# Shaping a minibinder against a MerR regulator

The starting design is a 93-residue minibinder that lays two of its strands against a DNA-binding transcriptional MerR regulator from Actinomycetes. All structures and binding outcomes here are computed, and none has been measured.

Target sequence: MGTGQQNLRLYERKGLLDPQRTEGGTRRYSEKDLDILRRISHLLAQGLNLSGIRLVLSLEAENISLKNKLDRQEAKPDQQQNTSES

Starting design: SNMIIELPPDGTIRATINGKTYTLPSLSKDPDDYGLFLYMVRDYMILIDQDGDRYAEMVFRDDELVRTARLRGNYNSDEAGRAMAERIVAELQ

Predicted structure:
Amino acid sequence: MGTGQQNLRLYERKGLLDPQRTEGGTRRYSEKDLDILRRISHLLAQGLNLSGIRLVLSLEAENISLKNKLDRQEAKPDQQQNTSES
Amino acid sequence: SNMIIELPPDGTIRATINGKTYTLPSLSKDPDDYGLFLYMVRDYMILIDQDGDRYAEMVFRDDELVRTARLRGNYNSDEAGRAMAERIVAELQ
């Protein structure tokens, strides 16, 4: 039997989702968590299994990190390229 | 849009969407043996709270609550839950 659509407890166990807990023990899924669930649903519809989805999400996070690093480098282009060439 | 879903230990479900809070009444639950499922079909989000042969549903379209119901049935299986979600969306279009 395949996974029901968006079983939140299963995704938590698989490391795809990490909801916060409030002081009173309430489990809280924020808009960030719901965006992850929306992305998982889209990837499932494309035929990926959860292992593949975990890999895709990890690569997307790394891609965003690299893009942010490049944007910071473009904001300060002379600082890291001012090494002496003589 | 801003959406938060909260599951307090008392078994209620709260969804807060753009500052408005929706609450499903608690189903009597074994804390180790209940199902909570989220289905996203096109511009709908469907939250299913299942305990045994009873379930409660909240259906949102574009961040607006458009349906709640308390029904009998077992929609924990992947195939049954998906078919039910597609039927709900088809009925609401």
């Amino acid at each position: 039997m395949g996974t029901g659509q968006q079983n939140l407890r299963l995704y938590e166990r698989k490391g795809l989702l990490d909801p916060q807990r409030t002081e009173g023990g309430t489990r809280r899924y924020s808009e960030k968590d719901l965006d992850i669930l929306r992305r998982i649903s889209h990837l499932l519809a494309q035929g990926l299994n959860l292992s593949g989805i975990r890999l895709v999400l990890s690569l997307e996070a790394e891609n965003i990190s690299l893009k942010n690093k490049l944007d910071r480098q473009e904001a300060k282009p002379d600082q890291q390229q001012n090494t002496s060439e003589s | 849009s801003n959406m938060i879903i909260e599951l307090p230990p008392d078994g209620t479900i709260r969804a807060t969407i753009n500052g408005k809070t929706y609450t499903l009444p608690s189903l009597s639950k074994d804390p180790d043996d209940y199902g909570l499922f989220l289905y996203m079909v096109r511009d709908y989000m469907i939250l299913i709270d299942q305990d045994g042969d009873r379930y409660a549903e909240m259906v949102f379209r574009d961040d607006e609550l458009v349906r709640t119901a308390r029904l009998r049935g077992n929609y924990n299986s992947d195939e049954a839950g998906r078919a039910m979600a597609e039927r709900i969306v088809a009925e609401l279009q």

The binder's first strand pairs with a target strand, with binder Ile5 and Leu7 making backbone hydrogen bonds to target Tyr29 and Arg27. Its fourth strand meets the target's helices, where binder Phe37 through Met40 lie against target Gln5 through Asn7, Leu37 and Arg38. Each design below adds one binder mutation to the reference, meaning the best design so far, and is compared with it.

## 1. Pro8→Asp

Binder Pro8, in the first strand, rests against target Thr26. How would Pro8→Asp change engagement with the target?

It strengthens predicted engagement, and this design becomes the reference. Asp8 forms a hydrogen bond to Thr26. A carboxylate probably suits the threonine's hydroxyl better than proline's nonpolar ring does.

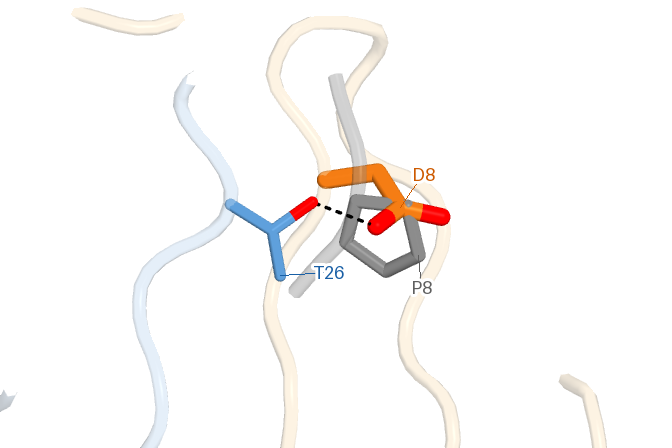
Pro8→Asp is shown beside target Thr26, with the old side chain gray, the new one orange and the target blue. Here and below, any dashes link polar atoms that lie close in one sampled model; the text counts only contacts that most of the models share.

## 2. Asp33→Gln

Binder Asp33 sits in a loop and makes no lasting contact with the target. How is binding affected by Asp33→Gln?

It isn't, really, in the prediction, so the reference stays. Gln33 finds no steady partner either, which may be why losing the charge matters little. Binder Phe37 gains a contact with target Gln6, to no evident benefit.

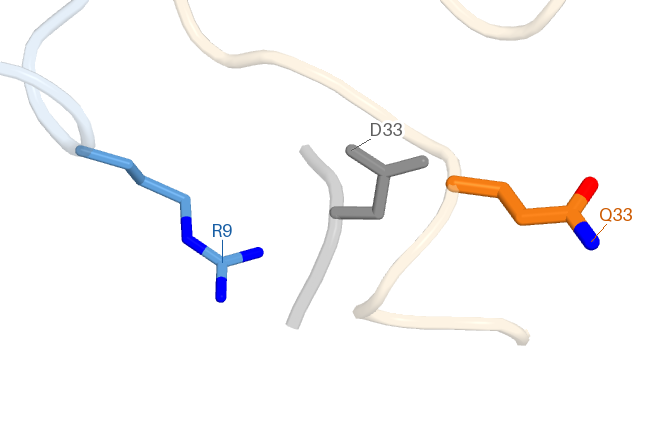
Asp33→Gln is shown with target Arg9.

## 3. Phe37→Arg

Binder Phe37, in the fourth strand, leans on target Gln5 in the reference. What is the likely effect of Phe37→Arg?

A gain in binding is predicted, and the mutation is carried forward. Arg37 hydrogen-bonds to the backbone of Gln5. This stretch of the target is polar, so a long hydrogen-bond donor plausibly fits it better than an aromatic ring.

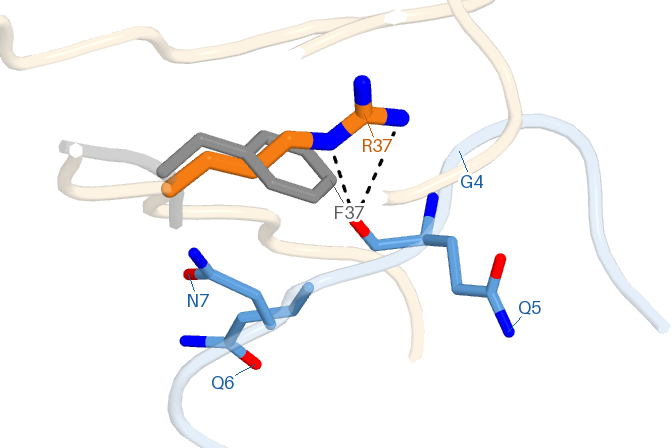
Phe37→Arg is shown with target Gly4, Gln5, Gln6 and Asn7.

## 4. Tyr34→Ile

Binder Tyr34, in a loop, just grazes target Gln6 and Arg9. In which direction does Tyr34→Ile shift affinity?

Downward: predicted affinity drops, and the reference keeps its tyrosine. Ile34 has no steady hold on the target, and binder Leu38 loses its contact with target Leu37. A shorter, wholly nonpolar side chain may be unable to reach or satisfy these polar neighbors.

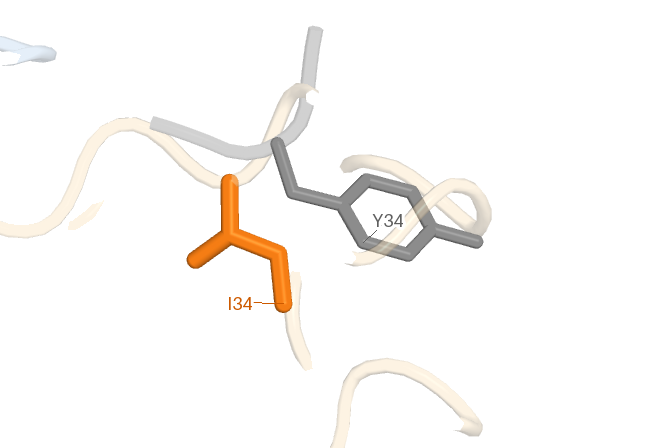
Tyr34→Ile is shown in close-up, with no target residue near enough to be drawn.

## 5. Ile5→Val

Binder Ile5 shares a backbone hydrogen bond with target Tyr29 and nestles against both that residue and target Leu34. Suppose someone swaps in Ile5→Val. Would that be an upgrade?

No, the predicted result is more of a wash, and Ile5 stays. Val5 keeps the backbone bond and the Leu34 contact but gives up packing against Tyr29. Elsewhere, binder Leu38 takes over from binder Met40 in touching target Leu34, and binder Tyr39 meets target Asn7. The preserved strand pairing may matter more than the missing carbon.

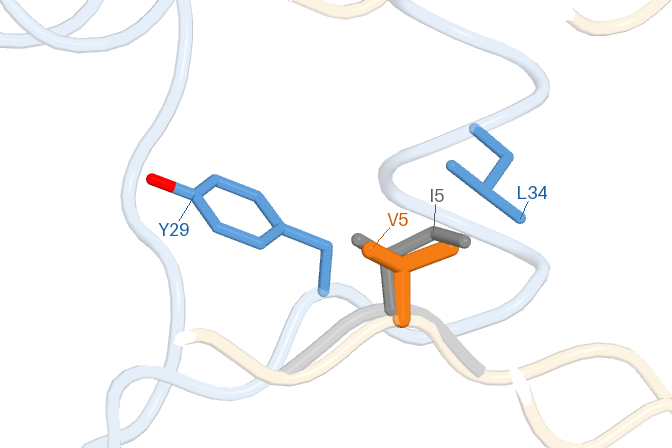
Ile5→Val is shown with target Tyr29 and Leu34.

## 6. Asn76→Thr

Binder Asn76, in a loop, lies against target Thr3. Can Asn76→Thr be regarded as beneficial?

No, it is predicted to be inconsequential, and the reference is unchanged. Thr76 makes no persistent target contact, which suggests that the touch on Thr3 contributes little.

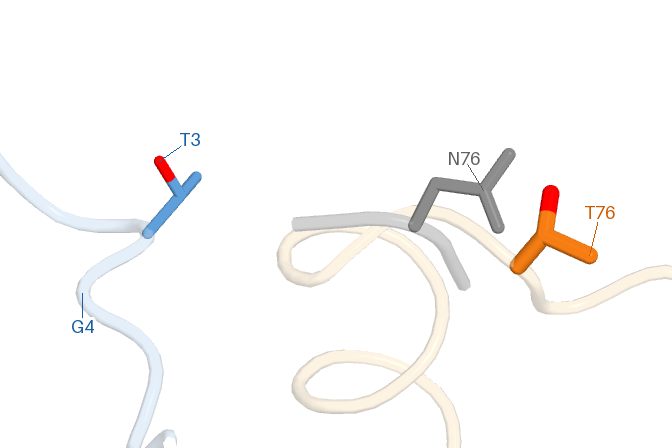
Asn76→Thr is shown with target Thr3 and Gly4.

## 7. Ile4→Val

Binder Ile4, in the first strand, sits against target Arg28. How would Ile4→Val change engagement?

It leaves modelled engagement about the same and is not kept. Val4 still meets Arg28, and binder Tyr34 settles against target Arg9. Both isoleucine and valine are branched residues that favor strands, and either seems sufficient here.

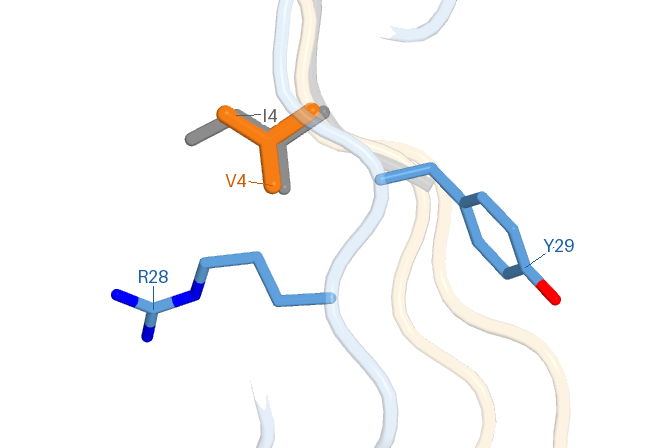
Ile4→Val is shown with target Arg28 and Tyr29.

## 8. Arg14→Gln

Binder Arg14, in the second strand, only brushes target Thr26. How is binding affected by Arg14→Gln?

Negatively, according to the prediction, so Arg14 remains. Gln14 has no steady target contact, but losing so faint a touch does not explain the result. The arginine's charge or its role within the binder might matter.

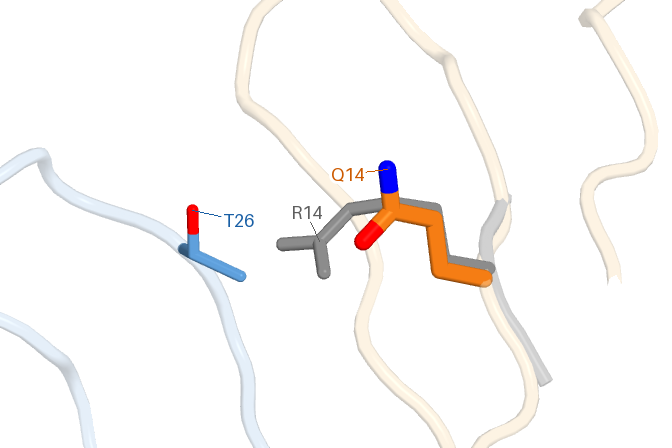
Arg14→Gln is shown with target Thr26.

## 9. Leu38→Gly

Binder Leu38, in the fourth strand, fits against target Leu8 and Leu37 while its backbone hydrogen-bonds to target Asn7. What is the likely effect of Leu38→Gly?

A large loss in binding is predicted, and the reference stands. Gly38 retains the backbone bond but touches neither leucine. Removing the side chain probably leaves a hydrophobic gap and loosens the strand.

The changes also spread. Binder Met3 loses its hydrogen bond to target Glu31, binder Ile5 its packing with target Tyr29, and binder Met40 its contact with target Leu34. Binder Asp63 comes near the like charge of Glu31. New contacts from binder Met40 to target Ser41 and binder Met45 to target Leu34 evidently do not compensate.

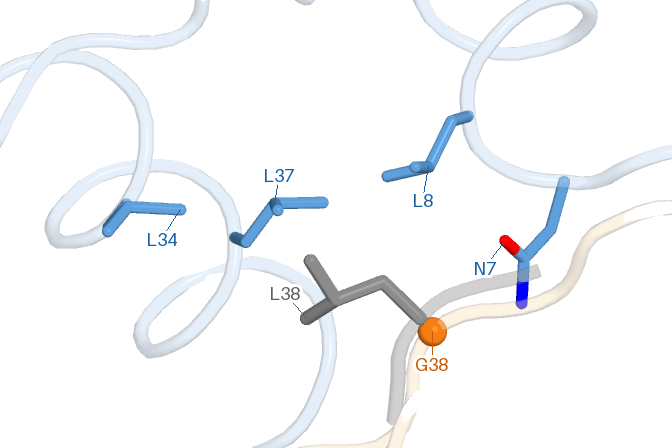
Leu38→Gly is shown with target Asn7, Leu8, Leu34 and Leu37.

## 10. Pro9→Ser

Binder Pro9, in the loop after the first strand, rests on target Gly25. In which direction does Pro9→Ser shift affinity?

In neither: predicted affinity is essentially unchanged, and Pro9 stays. Ser9 only skims target Gly24, so the proline's ring appears dispensable.

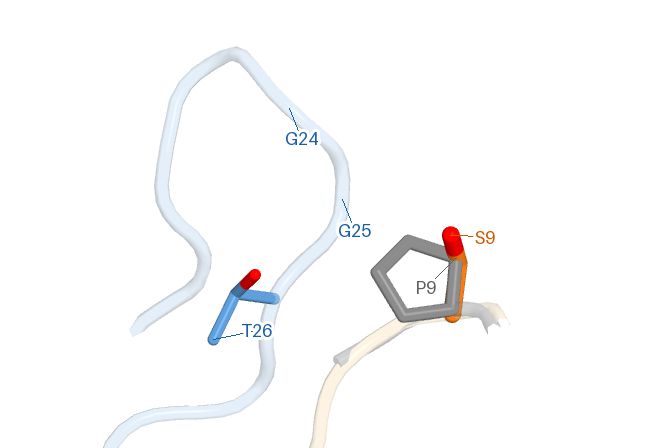
Pro9→Ser is shown with target Gly24, Gly25 and Thr26.

## 11. Asp32→Glu

Binder Asp32, in a loop, makes glancing contact with target Arg9. Suppose Asp32→Glu is swapped in. Would that be an upgrade for binding?

No, it is computed to be a wash and is not adopted. Despite its extra length, Glu32 forms no stable target contact, though binder Arg37 now touches target Gln6. An opposite charge in the vicinity does not guarantee a salt bridge.

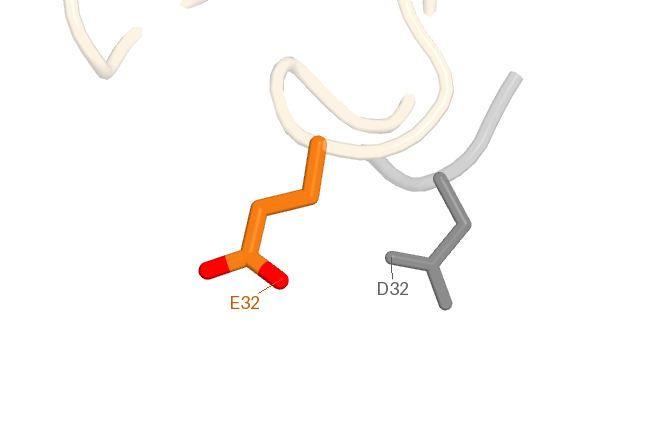
Asp32→Glu is shown with the old binder laid onto the new pose and no target residue near enough to be drawn.

## 12. Tyr34→Glu

Binder Tyr34 lightly touches target Gln6 and Arg9. Can Tyr34→Glu be regarded as beneficial for engagement?

No, its predicted effect is negligible, and the reference keeps Tyr34. Glu34 lies against Arg9 and forms a salt bridge with it, which may only make up for what tyrosine provides. Since isoleucine fares worse, this position seems to prefer a polar tip that can reach the target.

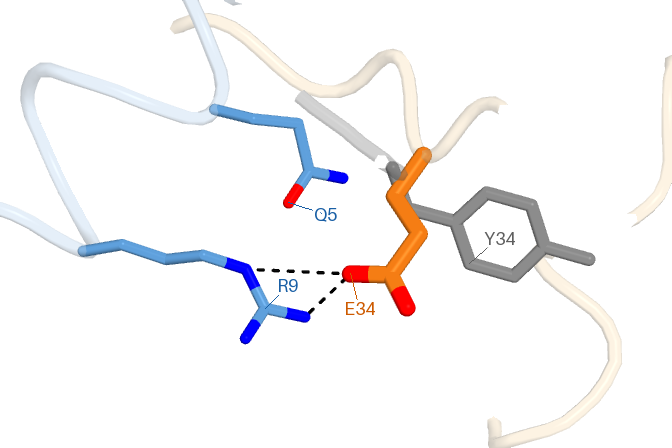
Tyr34→Glu is shown with target Gln5 and Arg9.

## 13. Arg37→Thr

Binder Arg37 donates a hydrogen bond to the backbone of target Gln5. How would Arg37→Thr change engagement?

It weakens predicted engagement, so Arg37 is retained. Thr37 bonds instead to the backbone of target Gln6 and contacts Gln6 and Asn7. New backbone bonds join binder Leu36 to target Leu8 and binder Asp78 to target Gly4, and Asp78 also meets Gln6.

However, binder Leu38 loses its bond to target Asn7 and its contact with target Leu8, while binder Met40 leaves target Leu34. The strand seems to settle differently, gaining contacts worth less than those it loses.

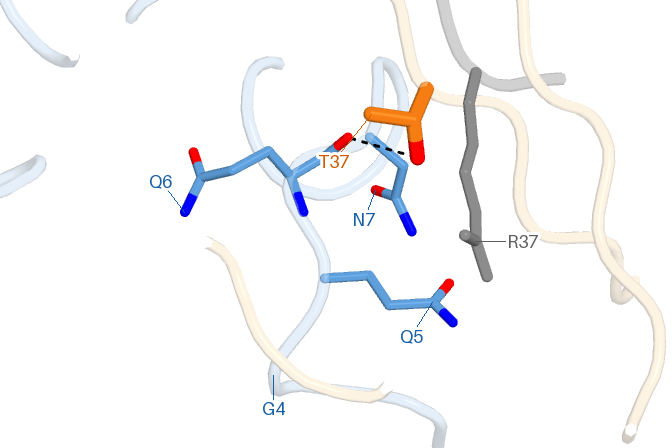
Arg37→Thr is shown with target Gly4, Gln5, Gln6 and Asn7.

## 14. Asp33→Thr

In the current reference, binder Asp33 just reaches target Gly4. How is binding affected by Asp33→Thr?

Hardly at all, as modelled, and the reference stays. Thr33 makes only faint contact with target Gln6. Together with the glutamine result, this suggests a tolerant position at the rim of the interface.

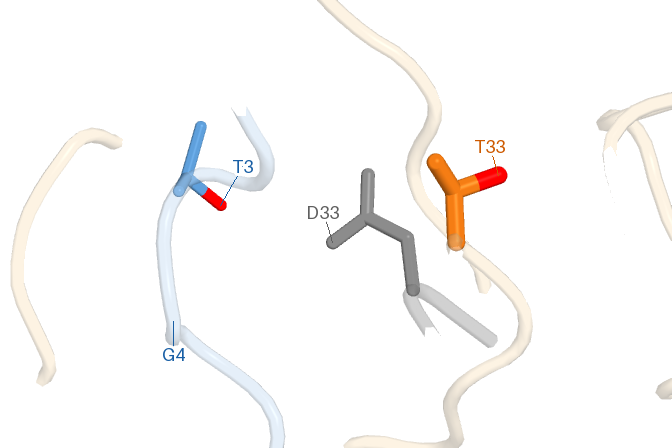
Asp33→Thr is shown with target Thr3 and Gly4.

## 15. Leu38→Thr

Binder Leu38 contacts target Leu8 and Leu37, with a backbone hydrogen bond to target Asn7. What is the likely effect of Leu38→Thr?

A loss in binding is expected, so leucine stays. Thr38 keeps the bond and the Leu8 contact but misses target Leu37, while binder Leu7 gains a contact with target Tyr29. The loss is smaller than with glycine, consistent with a small, partly polar side chain replacing only some of leucine's hydrophobic bulk.

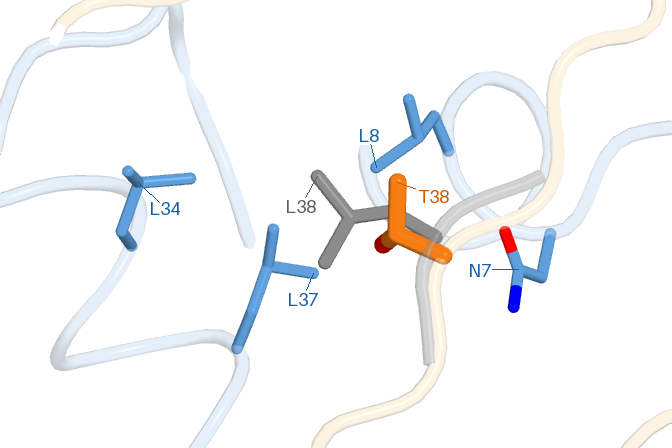
Leu38→Thr is shown with target Asn7, Leu8, Leu34 and Leu37.

## 16. Leu36→His

Binder Leu36, in the fourth strand, presses against target Leu8. In which direction does Leu36→His shift affinity?

Upward: predicted affinity rises, and this design becomes the reference. His36 lightly touches target Gln5, Gln6 and Asn7, and binder Leu7 replaces binder Ile5 in packing against target Tyr29. Histidine may suit this amide-rich stretch better, although such light contacts do not fully explain the gain.

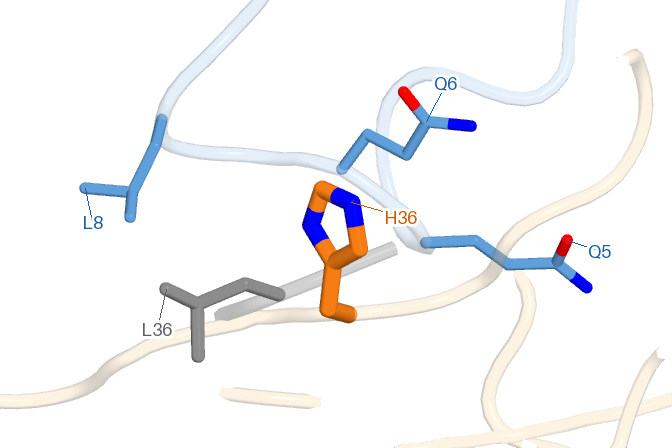
Leu36→His is shown with target Gln5, Gln6 and Leu8.

## What does this target want from a binder?

The best design overall combines Pro8→Asp, Leu36→His and Phe37→Arg. It is predicted to bind far better than the starting design, and its interface is modelled with confidence.

Final design: SNMIIELDPDGTIRATINGKTYTLPSLSKDPDDYGHRLYMVRDYMILIDQDGDRYAEMVFRDDELVRTARLRGNYNSDEAGRAMAERIVAELQ

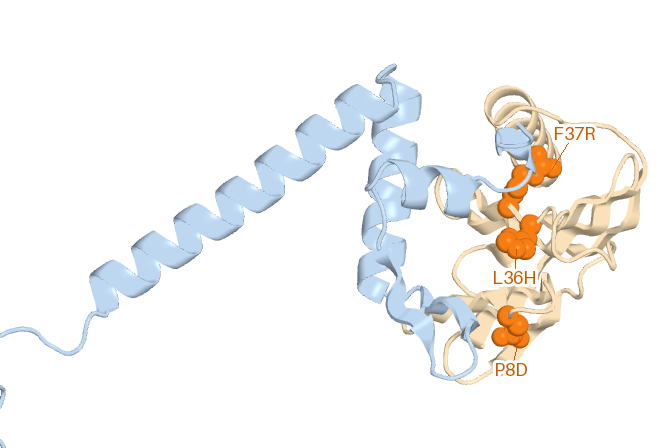
The whole final complex is shown with the target pale blue, the binder pale orange and the side chains that differ from the start as orange spheres.

The predictions favor a first strand that pairs through the backbones of binder positions 5 and 7 with target Tyr29 and Arg27, while nonpolar side chains at 3 and 5 cover target Leu34. Valine is tolerated at 4 or 5. At position 8, aspartate is preferred to proline, apparently as a hydrogen-bond partner for target Thr26.

On the fourth strand, they favor histidine at 36 and arginine at 37, facing the target's polar Gln5 through Asn7, followed by a bulky hydrophobic residue at 38. In the final model, binder Arg37 rests against target Gln5, and binder Leu38 bonds to target Asn7 and contacts target Leu8. Binder Met40 extends the interface to target Leu34, Arg38 and Ser41, and binder Arg82 reaches target Leu44.

The predictions disfavor shrinking binder Leu38, above all to glycine, as well as phenylalanine or threonine at 37, isoleucine at 34 and glutamine in place of Arg14. The loop mutations tried at binder positions 9, 32, 33 and 76 make little difference. A new salt bridge or hydrogen bond does not by itself promise better predicted binding, especially if the contacts of binder Leu38 are lost along the way.